# Side-chain requirements for a minibinder against a Bradyrhizobium aminotransferase-fold enzyme

The target is a pyridoxal phosphate-dependent enzyme from Bradyrhizobium with the class I/II aminotransferase fold. The binding site combines helical surfaces, an extended loop and neighbouring strands, and the binder is a 71-residue miniprotein. All structures and outcomes here are computed, and none has been tested by experiment.

Target sequence: MLTGDQSFVGETVATYRARRDRTLARINAIPGLSCRPPDGAFYLYVNCAGLIGRMTLAGTRLESDSDVVMHLLEAAGVAVVQGTAYGLSPFFRASIATSQSALDEGTDRIARAVAELR

Starting binder: QSLEEALKEVDFFVIIEYDDGSSSSFSSLSRDELAEILEKAREEHKKNPGEDSQEVIVNVRGRSFRVILVQ

A model of the two together, with the target as the first chain:
């Protein structure tokens, strides 16, 4: 049931929750990545341990979350923050403070970059 | 600064597309080109510091890129 100020707050929270839940589900569907529901931050902390040891098409082995982040940037044009930069390895951090269309495009690109790995 | 150093300073999710709609050609970009794209996109973001997310068009070495910048 909607009421004045309460309806505005409820709609905003539902929008953030839907954005988070959809993006989380899309990340968890990518083989080699996993992500726990965040504790209310505007970030997803994605576990990329499943990609460590895999090879790019050029024959470069991914040996750290920094290597994973560089692969995502070079192969898919998506910049995220390597876990080494904030003391949590092997993870990367992705902001969800943007539109659903941008998040969908970003996650589609990440999925393609991961699918290239051997 | 190097691309890796630039990424350490980044708290945003960036999507880089070619202006012509091609999403499959990122493998043709050098690290220097990527660093320049990010630098120009960050400069454009500073012009509107109150926005959480911006979409900017930047030109690097004769090519146009669409960048979604998140702070």
């Amino acid at each position: 049931m909607l009421t004045g100020d309460q309806s505005f707050v409820g709609e905003t929270v539902a929008t953030y929750r839907a954005r988070r839940d959809r993006t989380l589900a899309r990340i968890n569907a990518i083989p080699g990545l996993s992500c726990r529901p965040p504790d209310g931050a505007f970030y997803l902390y994605v576990n990329c341990a499943g990609l460590i040891g895999r090879m790019t098409l050029a024959g470069t082995r991914l040996e750290s979350d920094s290597d994973v982040v560089m692969h995502l940037l070079e192969a898919a044009g998506v910049a995220v923050v390597q876990g080494t930069a904030y003391g949590l390895s092997p993870f990367f951090r992705a902001s969800i403070a943007t539109s659903q269309s941008a998040l969908d495009e970003g996650t589609d690109r990440i999925a393609r970059a991961v699918a290239e790995l051997r | 600064q190097s691309l890796e150093e630039a990424l350490k300073e980044v708290d945003f999710f960036v999507i880089i597309e070619y202006d012509d709609g091609s999403s499959s050609s990122f493998s043709s970009l050098s690290r220097d080109e990527l660093a320049e794209i990010l630098e120009k996109a960050r400069e454009e973001h500073k012009k509107n510091p109150g926005e959480d997310s911006q979409e900017v068009i930047v030109n690097v070495r004769g090519r146009s890129f669409r960048v979604i910048l998140v702070q």

Initially, binder L3, E4 and L7 rest on the target helix bearing M70 and L73, while binder R31 pairs with target E74. In the binder's first strand, V14 and I16 form backbone hydrogen bonds with target A79 and G77. Substitutions always refer to the binder, and each variant is built on and compared with the running best.

## The target helix around M70 and E74

E4K/R31Y underperforms in silico. Lysine keeps the glutamate's contact with target M70, but tyrosine exchanges the arginine's salt bridge to target E74 for a hydrogen bond and no longer reaches M70. Binder L34 also leaves E74. Losing the charge pair may matter, although the two substitutions cannot be separated.

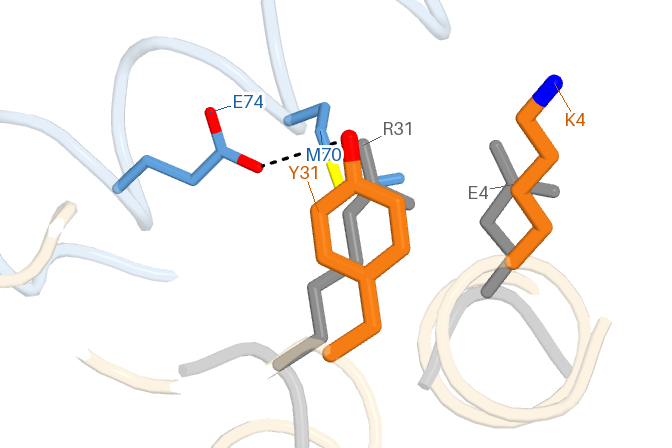
R31Y and E4K near target M70 and E74, with old side chains in gray, new ones in orange and target residues in blue. The close-ups each come from a single predicted structure, whose polar contacts are dashed; the text goes by what most predictions agree on, which may be fewer bonds.

F26L/R31H/L38K is predicted to weaken binding severely, and the variant cannot be placed reliably on the target. Previously, binder F26 covered target A76, G77 and R109, R31 paired with target E74, and L38 grazed target L73. Without a dependable structure, no single substitution can be blamed.

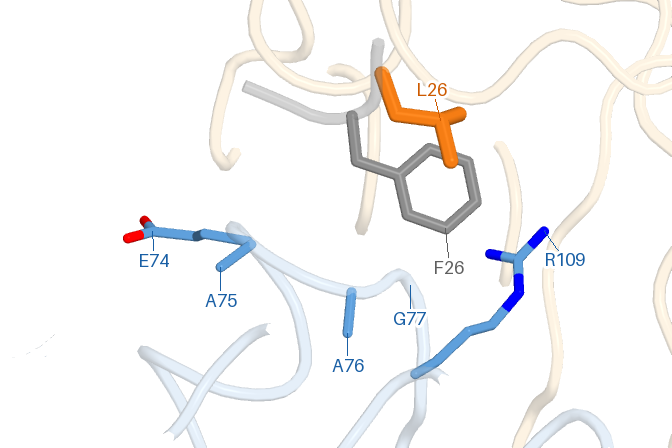
F26L beside target E74, A75, A76, G77 and R109, with the variant laid onto the earlier design's pose.

With L34R alone, predicted affinity falls sharply, and again the binding mode is uncertain. The leucine lay against target E74, so arginine might seem a natural partner. The result suggests that this position instead needs compact, nonpolar packing, either against the target or within the binder.

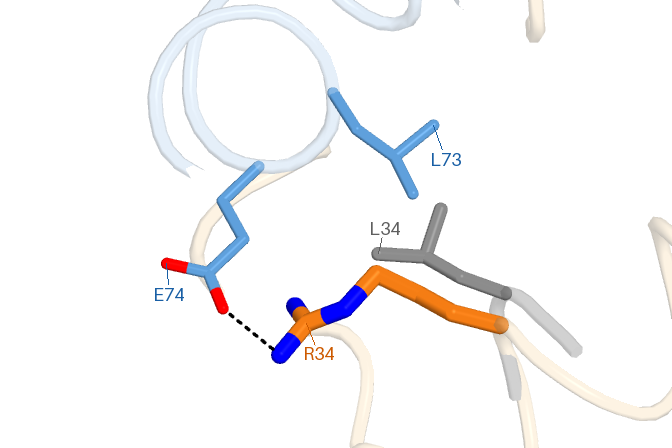
L34R next to target L73 and E74.

## The target loop around G77 and A79

L3W/V14F/S23D is predicted to be damaging. Tryptophan keeps target M70 but loses L73, both of which the leucine touched, and binder E4 slips off M70. Phenylalanine preserves the valine's backbone bond and packing with target A79, while position 23 loses its marginal contacts. The added aromatic bulk brings no new partners.

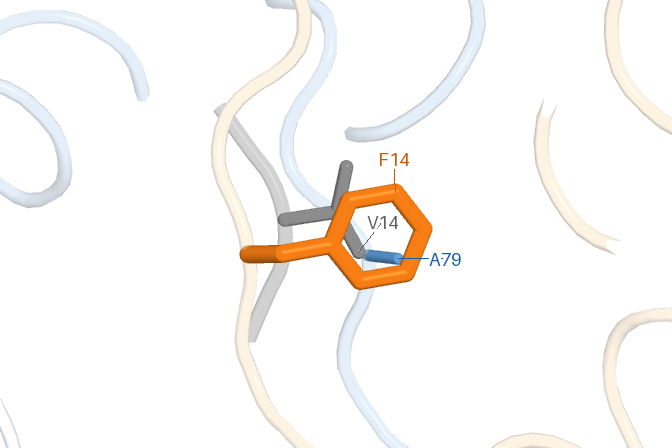
V14F alongside target A79.

V10L/F26I/S27R outperforms the starting design in silico and becomes the running best. Leucine packs against target A79, whereas valine only brushed V81. Arginine, replacing a serine that hardly reached the target, lies on target A75 and forms a salt bridge with E116. Isoleucine makes lighter contact than F26 did, so the gains at positions 10 and 27 plausibly offset a loss at 26.

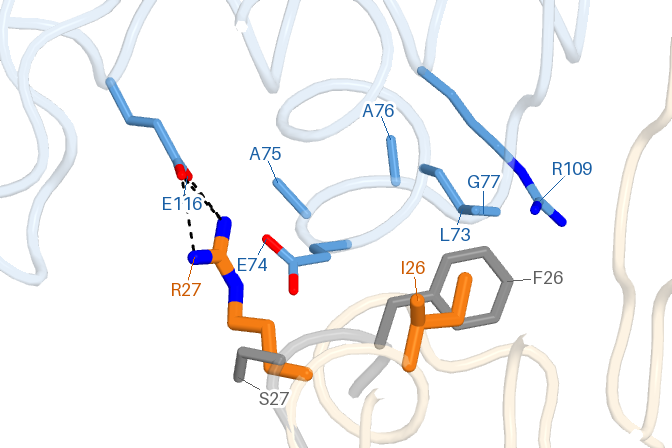
F26I and S27R among target L73, E74, A75, A76, G77, R109 and E116.

L7R/F13I/R31M is predicted to be highly damaging. R7 abandons the leucine's hydrophobic patch of target V69, M70 and L73 for a hydrogen bond with Q82, and M31 cannot keep the salt bridge to target E74. I13 leaves the phenylalanine's site on target V78 and V80 and takes over the backbone bond to A79 from binder V14. This suggests a slipped strand register, which a new salt bridge between binder D11 and target R93 does not redeem.

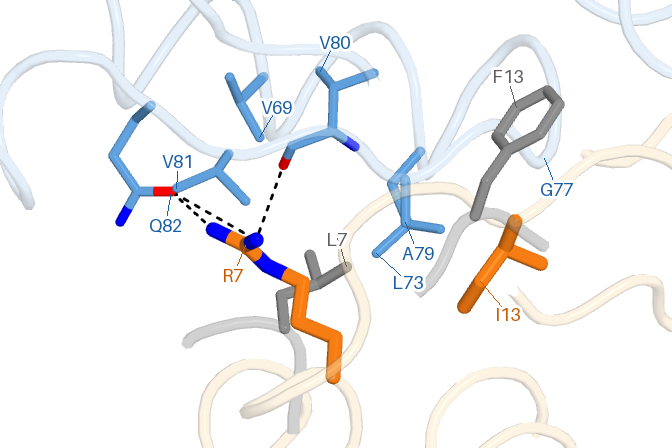
L7R and F13I near target V69, L73, G77, A79, V80, V81 and Q82, with the old binder laid onto the new pose.

## The binder's first helix and its surroundings

Predicted affinity rises with E4R/K8A, and both substitutions are carried forward. Arginine retains the packing on target M70 and adds a salt bridge to D67, an acid that glutamate could not complement. Alanine, like the lysine before it, only skims target Q82 and A85. Elsewhere, the backbone of binder Q71 bonds to target Y43, while binder R31 leaves M70. The new charge pair is the likeliest source of the gain.

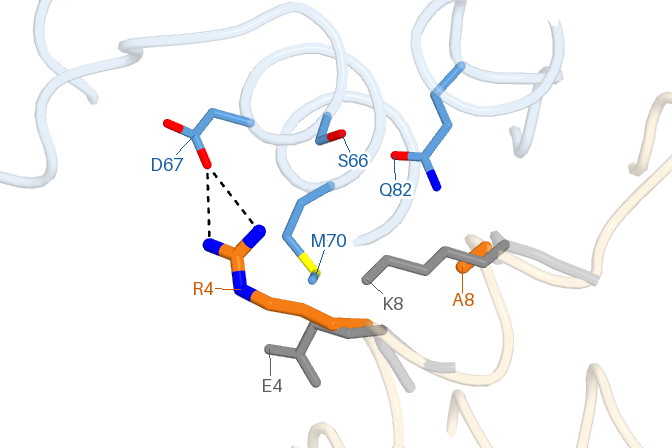
E4R and K8A near target S66, D67, M70 and Q82.

L10M/I68Q underperforms the running best in silico. Methionine gives up the leucine's packing on target A79 and only grazes V81 and R93. Glutamine turns a faint contact into a hydrogen bond with target T98, but the backbone bonds from binder D11 to target R93 and from binder Q71 to target Y43 disappear. Branched leucine may fit beside A79 better than methionine does.

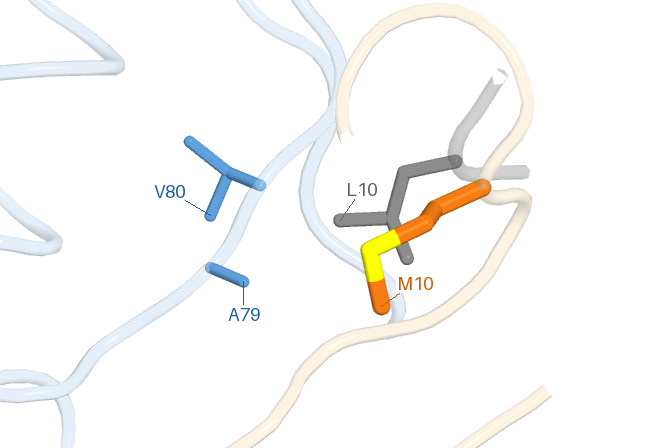
L10M beside target A79 and V80.

For S23A/L38F, predicted affinity drops steeply. Position 23 remains peripheral, while phenylalanine packs on target L73 and A79, where leucine had only skimmed L73. Meanwhile, binder L7 loses target V69 and M70, and binder L10 loses A79. The ring may be displacing the leucines that already occupy this surface.

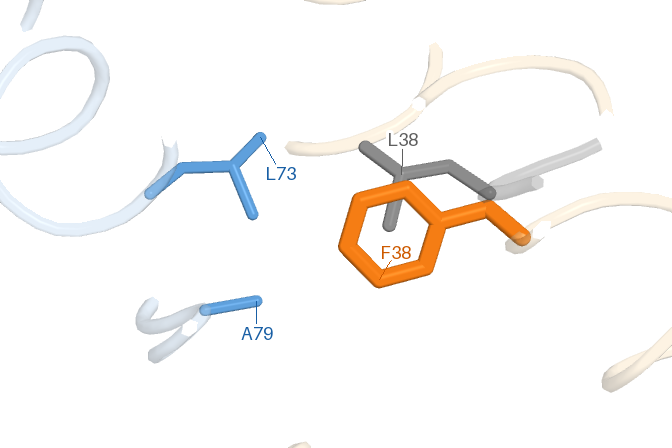
L38F against target L73 and A79.

L10V/F12A/R31K is predicted to weaken binding. The shorter valine scarcely reaches target A79, and lysine makes neither the arginine's salt bridge nor its packing with target E74. Position 12 touches the target only lightly before and after. Positive charge alone therefore seems insufficient at position 31, though this variant does not isolate that effect.

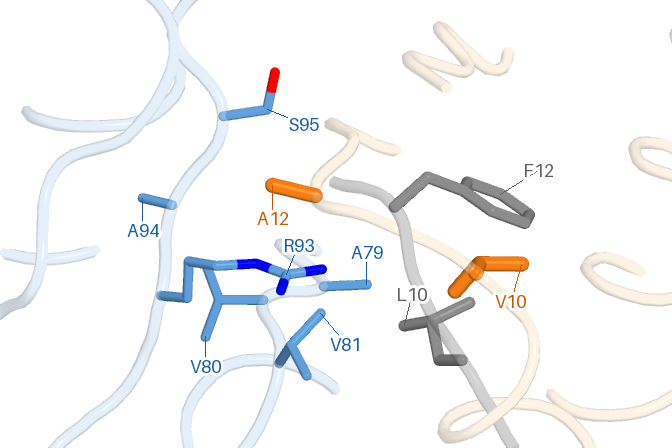
F12A and L10V near target A79, V80, V81, R93, A94 and S95.

## The two ends of the binder

Q71I, at the C terminus, underperforms in silico. The residue's backbone hydrogen bond moves from target Y43 to S95. Although the first strand gains some packing, binder L10, D11 and V70 lose contacts with target A79, R93 and A97, respectively. A terminal side chain can apparently influence how distant parts of the binder settle.

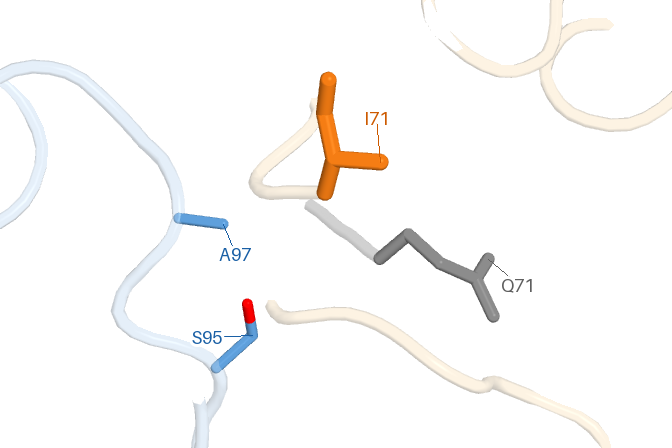
Q71I near target S95 and A97.

L3Y/D52M/S53N is predicted to weaken binding greatly. Tyrosine keeps the leucine's contacts with target M70 and L73 and adds a hydrogen bond to E74, but binder R31 stops packing on that glutamate and binder L10 leaves target A79. Methionine forfeits the aspartate's hydrogen bond to target Y16, while asparagine preserves the serine's contacts with T98. Crowding near E74 and the lost bond are both possible causes.

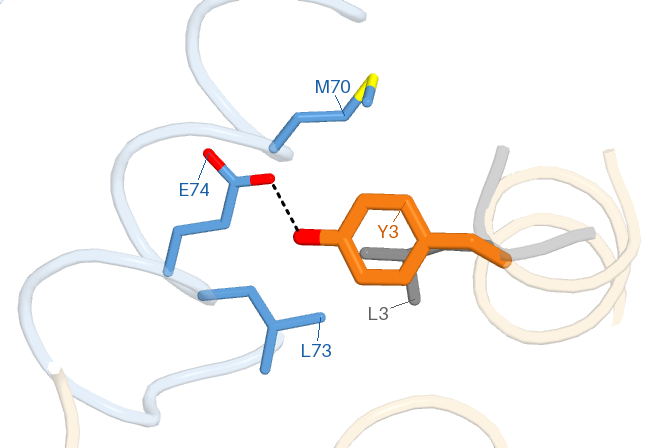
L3Y against target M70, L73 and E74.

Predicted affinity falls with R4H. Histidine still lies on target M70, but it is shorter and mostly uncharged, and the salt bridge to D67 is gone. Binder L10, D11 and Q71 also lose contacts. This single substitution supports the inference that the arginine contributed to the earlier gain.

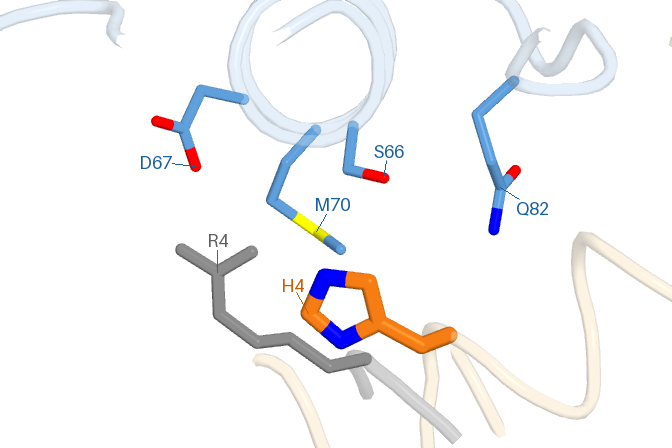
R4H near target S66, D67, M70 and Q82.

## The binder's loops, short helix and first strand

L29V/D52P is predicted to be damaging. Neither residue at position 29 engages the target consistently. Proline removes the aspartate's hydrogen bond to target Y16 and only brushes A97, while binder L10 and D11 lose target A79 and R93. Both replacements of D52 lose the Y16 bond and fare worse, which suggests that it is useful, although neither is tested alone.

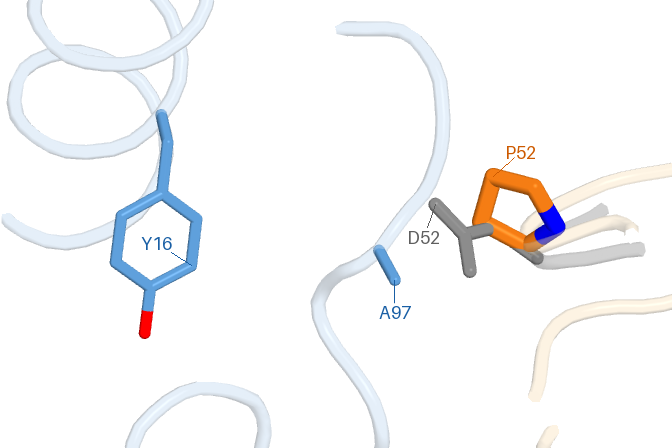
D52P near target Y16 and A97.

S23A on its own underperforms in silico. Neither serine nor alanine makes a lasting target contact, so local interactions do not explain the result, although binder L10, S53 and Q71 lose contacts elsewhere. This substitution may thus account for part of the decline seen with S23A/L38F.

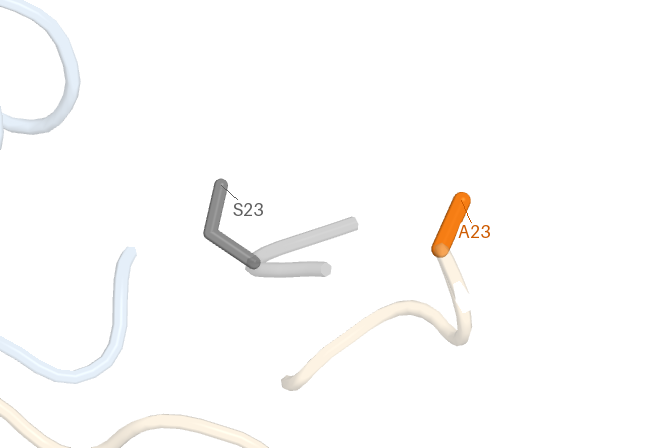
S23A, with the old binder laid onto the new pose and no target residue close enough to be drawn.

F13M is predicted to strengthen binding substantially and is retained. Phenylalanine lay on target V78 and V80, whereas methionine keeps V80 and reaches A94 and S95 on the adjoining strand. Binder L38 now packs on target L73, and binder V14 keeps its backbone bond to A79 while losing its packing there. A flexible, unbranched chain probably fits this recess better than a rigid ring or the branched isoleucine tried earlier.

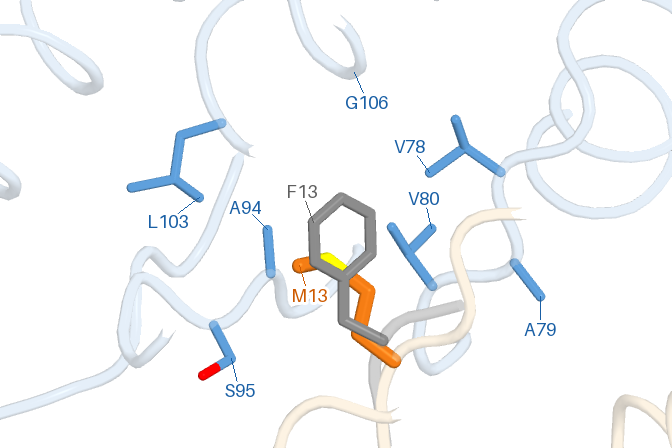
F13M among target V78, A79, V80, A94, S95, L103 and G106.

## What the target asks of a binder

The best design overall carries E4R/K8A/V10L/F13M/F26I/S27R. It far outperforms the starting design in silico, and its interface is modelled with confidence.

Final binder: QSLREALAELDFMVIIEYDDGSSSSIRSLSRDELAEILEKAREEHKKNPGEDSQEVIVNVRGRSFRVILVQ

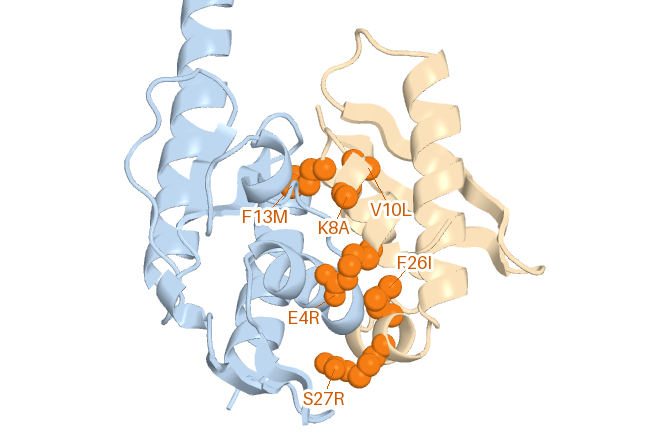
The final complex, with the target in pale blue, the binder in pale orange and side chains that differ from the start as orange spheres.

The predictions favor a strand paired with the target loop, using the backbone of binder V14 and I16 to bond with target A79 and G77. Around it they favor aliphatic side chains: binder leucines 3, 7, 34 and 38 over the target helix from V69 to E74, leucine 10 on target A79, and methionine 13 against target V80, A94 and S95. Methionine 13 is the only gain isolated by a single substitution.

The models also favor arginines at binder positions 4, 27 and 31, facing target D67, E116 and E74. Binder D52, S53 and Q71 supply hydrogen bonds to target Y16, T98 and Y43, and S23 appears worth keeping despite its lack of contacts.

The predictions disfavor charged replacements for the interface leucines, aromatic rings at positions 3 and 38, and replacing R31, even with lysine. Much of that evidence comes from combined substitutions. Across the series, a new contact is a poor guide to improvement when established packing or hydrogen bonds are lost elsewhere.